The target is the bacterial sulfurtransferase complex subunit TusB.

Target sequence: MLHTVNKSPFLNQTLKHCLGRIQSGDSVLLLEDGVYAALSSQPWAMLMNPSHQYYAIKADVEARGLGEDKLLSHITLIDYEQFVELSTEHSTVQSWY

Starting binder: DEIDRIEKELREGMKKFENRPDFKFLMNGEDGEEYELSPEALYKYMLRRARRSLRLLEELKKQ

All structures and binding outcomes here are computed predictions, not laboratory measurements.

The first design, Leu26Tyr/Ala50Leu, is predicted to bind far more weakly than the starting binder. Originally, Leu26 in the binder's first strand rests against target Thr92 and Gln94, and Ala50 in its second helix meets target Tyr80. The larger replacements may not fit, but the variant cannot be placed reliably, so the cause is uncertain.

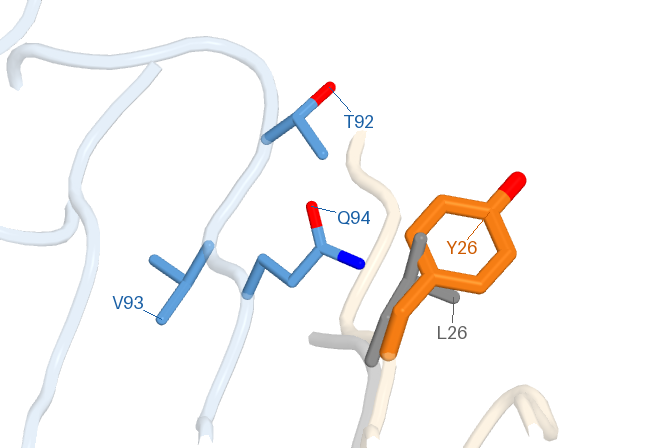
Leu26Tyr, with the old side chain gray, the new one orange, and target Thr92, Val93 and Gln94 blue. Only one of the repeated predictions is pictured each time, with dashes for its possible hydrogen bonds; the discussion ignores those that don't recur across predictions.

With Asp22Glu/Leu26Gly installed, predicted binding is about the same, and the starting binder stays. Loop position 22 only grazes target Ser91 either way. Gly26 gives up leucine's packing but keeps the backbone hydrogen bonds to target Val93 and Ser95, suggesting that strand pairing can hold without this side chain.

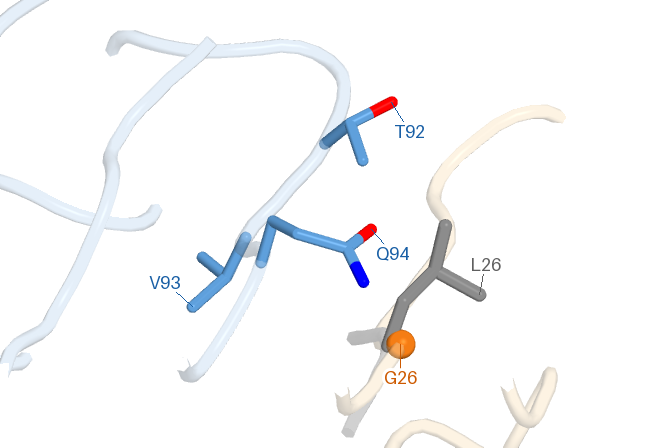
Leu26Gly beside target Thr92, Val93 and Gln94.

The modelled affinity of Arg52Lys/Leu57Gln seems about level with the start, and neither mutation is kept. In the second helix, position 52 remains positive and only brushes target Glu32. Leu57 lies against target Ala59, Glu62 and Ala63, whereas Gln57 retains just Ala63, a loss apparently tolerated here.

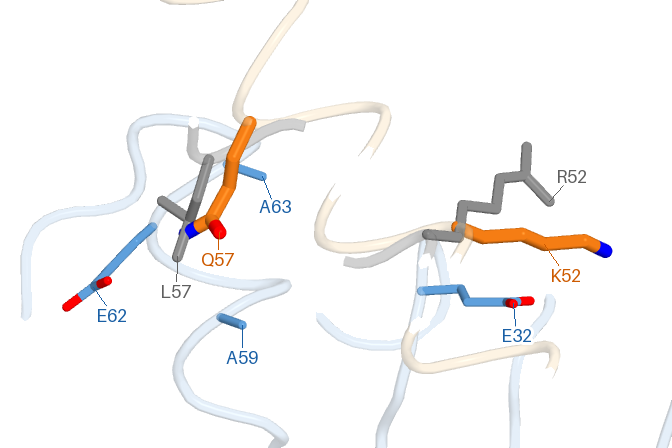
Arg52Lys and Leu57Gln with target Glu32, Ala59, Glu62 and Ala63.

Next, Arg20Met/Phe23Leu is predicted to bind more weakly than the start. In the binder's loop, Arg20 hydrogen-bonds to the backbone of target Thr88 and His90, and Phe23 covers target Val93. Methionine cannot donate those bonds and leucine offers less surface. Either could matter, but no dependable model of the complex emerges.

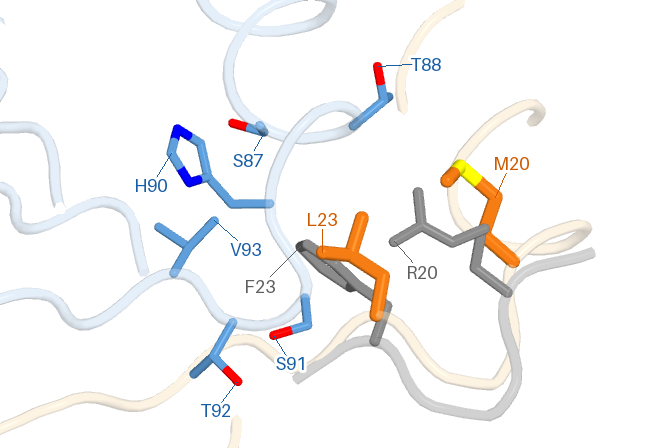
Arg20Met and Phe23Leu near target Thr88, His90 and Val93.

With Met14Phe/Leu26Asn in place, the binder is predicted to be superior and becomes the best design so far. Phe14, in the first helix, takes over methionine's contact with target Val84. Asn26 preserves the strand pairing and trades leucine's packing for a hydrogen bond to target Gln94. An amide plausibly suits that polar neighbour, though the mutations cannot be credited separately.

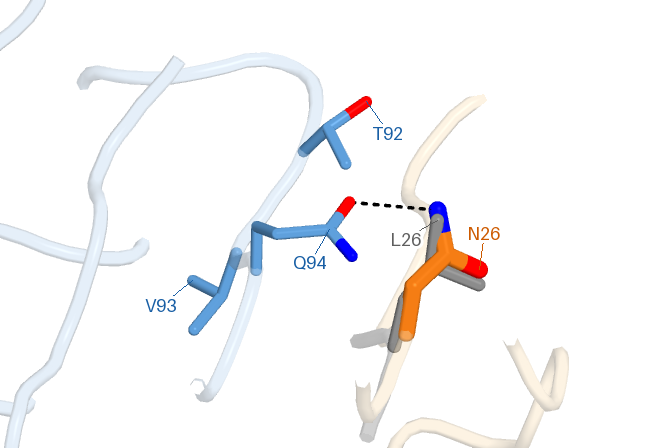
Leu26Asn beside target Thr92, Val93 and Gln94.

The computed affinity of Phe14Asp/Lys24Asn appears far lower than that of the best design so far. Asn24 keeps the first strand's contacts with target Ser91, Thr92 and Val93. Asp14, however, loses target Val84, and binder Leu10 leaves target Tyr80. Putting a charge in this hydrophobic patch is the likelier problem.

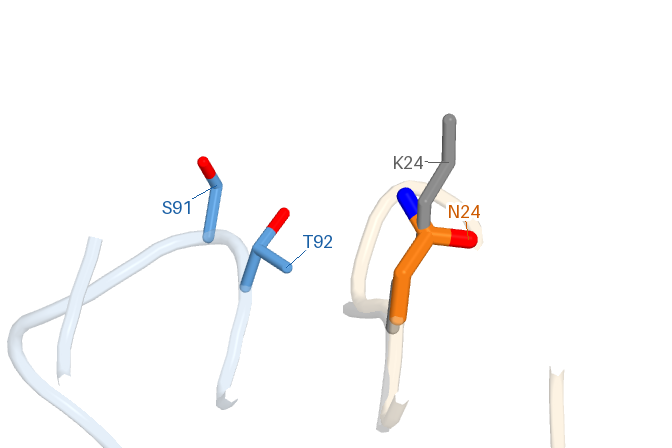
Lys24Asn beside target Ser91 and Thr92.

Glu30Lys/Leu42Glu is predicted to bind much more weakly. In the binder's loop, Lys30 loses the backbone hydrogen bond to target Tyr97. In the second helix, Glu42 gives up leucine's packing against target Val93, a poor partner for a carboxylate. Both changes may loosen the hold on the target's strand.

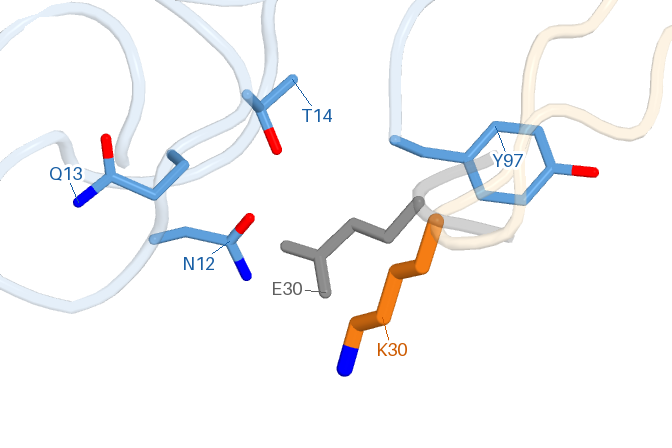
Glu30Lys with target Asn12, Gln13, Thr14 and Tyr97.

With Asn28Gln/Glu34Asn added, the binder is expected to be stronger, and it becomes the best design so far. Gln28 keeps the backbone bonds to target Ser95 and Tyr97 and still leans on Trp96. Asn34, in the binder's second strand, hydrogen-bonds to target Gln94 as glutamate does. These unchanged contacts do not explain the gain.

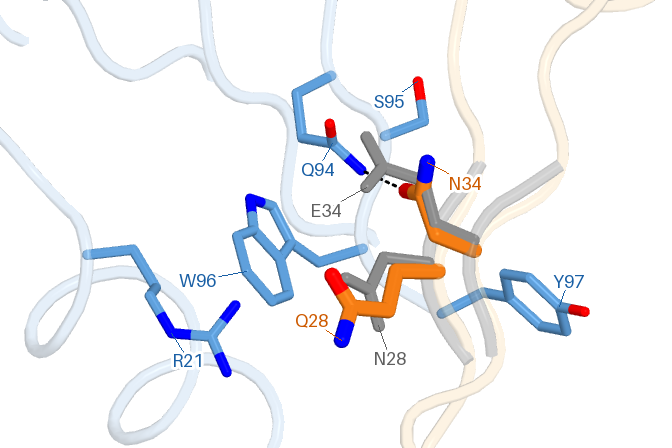
Asn28Gln and Glu34Asn with target Arg21, Gln94, Ser95, Trp96 and Tyr97.

For Phe25Trp/Arg49Val, predicted affinity is far below the best design so far. Trp25, in the first strand, newly reaches target Phe83 and Ser87, but binder Asn26 and Asn34 lose their bonds to target Gln94. Val49, in the second helix, still touches target Leu31 and Glu32 but cannot form arginine's salt bridge to Glu32. The polar losses may outweigh the added packing.

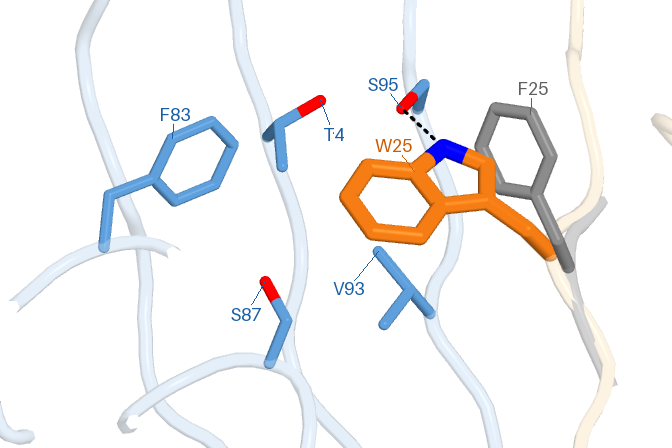
Phe25Trp among target Thr4, Phe83, Ser87, Val93 and Ser95.

The Leu42Phe/Arg49Pro design is modelled as binding far more weakly. Phe42 keeps target Val93 and adds Phe83, while Pro49 loses target Leu31 and the salt bridge to Glu32. Proline also lacks the backbone hydrogen that a helix needs, so it may strain the binder's second helix.

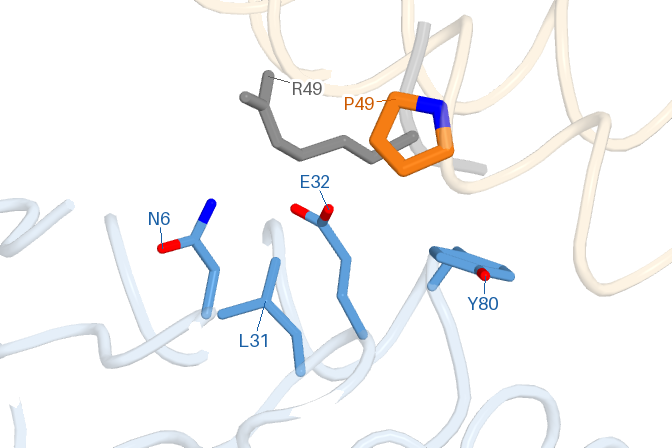
Arg49Pro with target Asn6, Leu31, Glu32 and Tyr80.

With Phe17Tyr/Met27Arg installed, the binder is predicted to be greatly inferior. Tyr17, in the first helix, adds hydrogen bonds to its existing target partners Ser87 and Thr88. Arg27, in the first strand, stays against target Tyr97 and bonds to Ser95. These gains do not explain the result, although burying polar groups can cost more than their bonds repay.

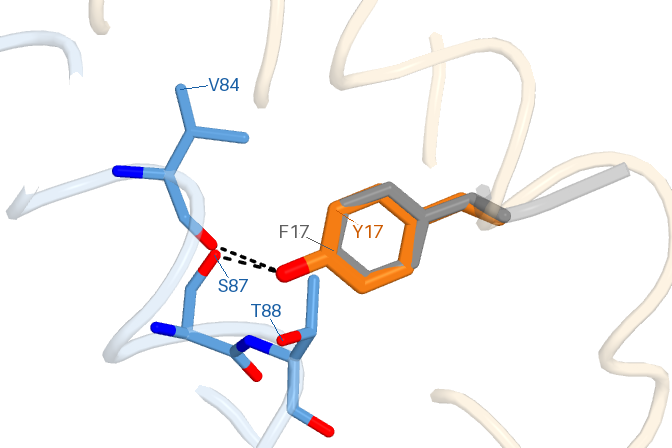
Phe17Tyr beside target Val84, Ser87 and Thr88.

The modelled affinity of Phe17Val/Asn26Tyr seems lower than that of the best design so far. The smaller Val17 holds target Thr88 but no longer reaches Ser87, and binder Phe14 loses target Val84. Tyr26 remains strand-paired but exchanges the hydrogen bond to target Gln94 for packing against Thr92. Either mutation could be responsible.

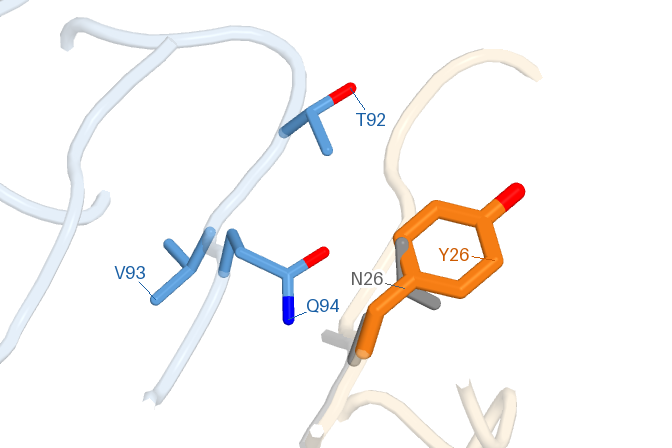
Asn26Tyr beside target Thr92, Val93 and Gln94.

Asn26Leu/Gln28Asn, which restores two starting residues, is predicted to bind far more weakly. Position 28 keeps its contacts, while Leu26 rests against target Thr92 and Gln94 without the side-chain hydrogen bond. This supports keeping Asn26 and Gln28 together, without showing which matters more.

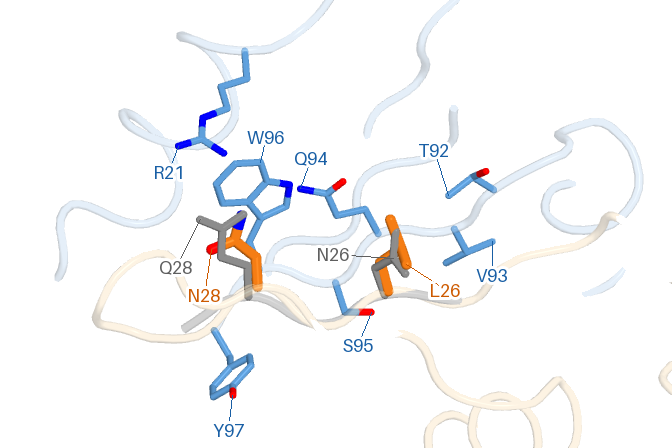
Asn26Leu and Gln28Asn with target Arg21 and Thr92 through Tyr97.

With Ile6His/Gly29Tyr in place, a much weaker binder is expected. In the first helix, Ile6 only skims target Tyr80, whereas His6 hydrogen-bonds to target Glu81. In the first strand, Tyr29 packs against target Tyr97, which glycine hardly reaches. Elsewhere, binder Asn34 loses target Gln94 and binder Met46 loses target Tyr80, so the new contacts may displace more useful ones.

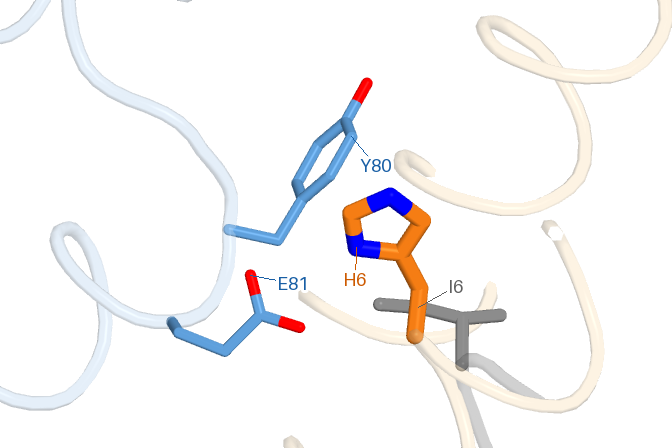
Ile6His beside target Tyr80 and Glu81.

For Asn26Lys/Leu57Tyr, computed affinity is far lower. Lys26 loses the bond to target Gln94 and the backbone pairing with Ser95. Tyr57 keeps target Ala63 but leaves Ala59 and Glu62 for Arg64. The whole binder shifts, suggesting that the previous arrangement cannot accommodate one or both larger side chains.

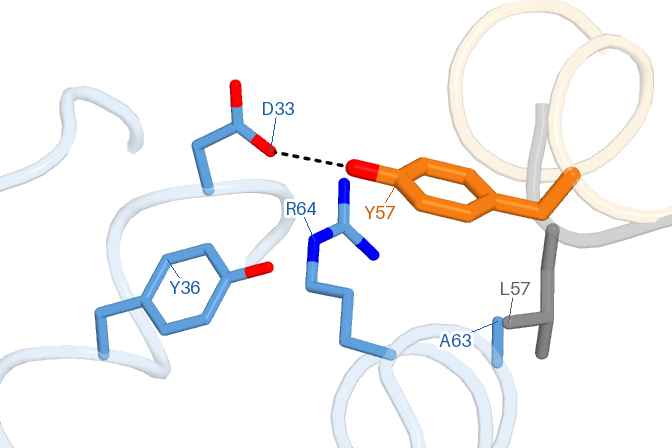
Leu57Tyr with target Asp33, Tyr36, Ala63 and Arg64, the old binder overlaid on the new pose.

Phe14Glu/Arg52Ala is predicted to bind far more weakly than the best design so far. Glu14 loses target Val84, as aspartate does, again suggesting that this position needs a hydrophobic residue. Ala52 also removes the salt bridge that Arg52 now makes with target Glu32, so both mutations may contribute.

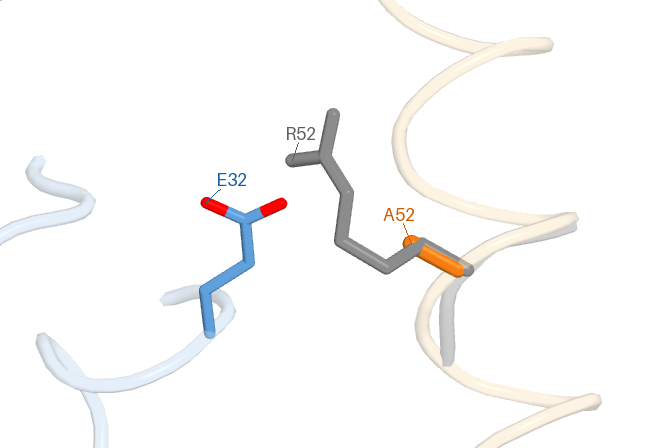
Arg52Ala beside target Glu32.

The best design overall carries Met14Phe/Leu26Asn/Asn28Gln/Glu34Asn. It is predicted to bind far better than the start, with a confidently modelled interface.

Final binder: DEIDRIEKELREGFKKFENRPDFKFNMQGEDGENYELSPEALYKYMLRRARRSLRLLEELKKQ

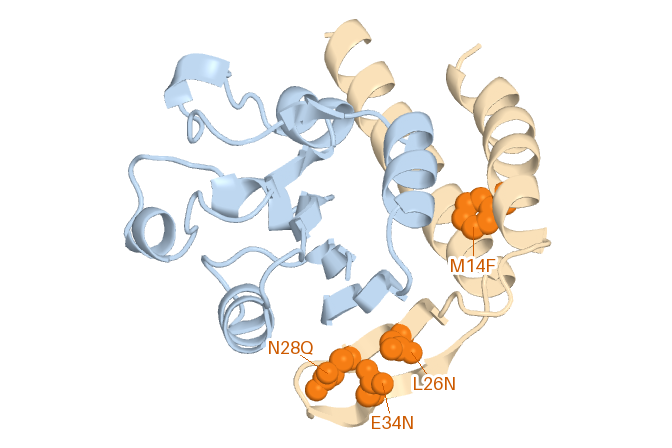
The final complex, with the target pale blue, the binder pale orange and the side chains that differ from the start as orange spheres.

The predictions favor a binder whose first strand and following loop, at positions 24, 26, 28 and 30, pair through the backbone with target Ser91, Val93, Ser95 and Tyr97. Neutral amides suit this region: binder Asn26 and Asn34 hydrogen-bond to target Gln94, and binder Gln28 rests on target Trp96.

Around that strand, the favored design uses hydrophobic side chains, with Phe14 on target Val84, Phe17 on target Ser87 and Thr88, and Phe23, Phe25 and Leu42 on target Val93. Binder Leu10, Met46 and Ala50 cover target Tyr80. Arginines supply polar anchors, with Arg20 bonding to the backbone of target Thr88 and His90, and Arg49 and Arg52 pairing with target Glu32.

The predictions disfavor designs with acids at binder positions 14 or 42, tyrosine or lysine at 26, or uncharged replacements for those arginines. Larger side chains that add contacts while disturbing existing ones also fare poorly. Because every mutation is tested with a partner, these preferences for individual positions remain inferences.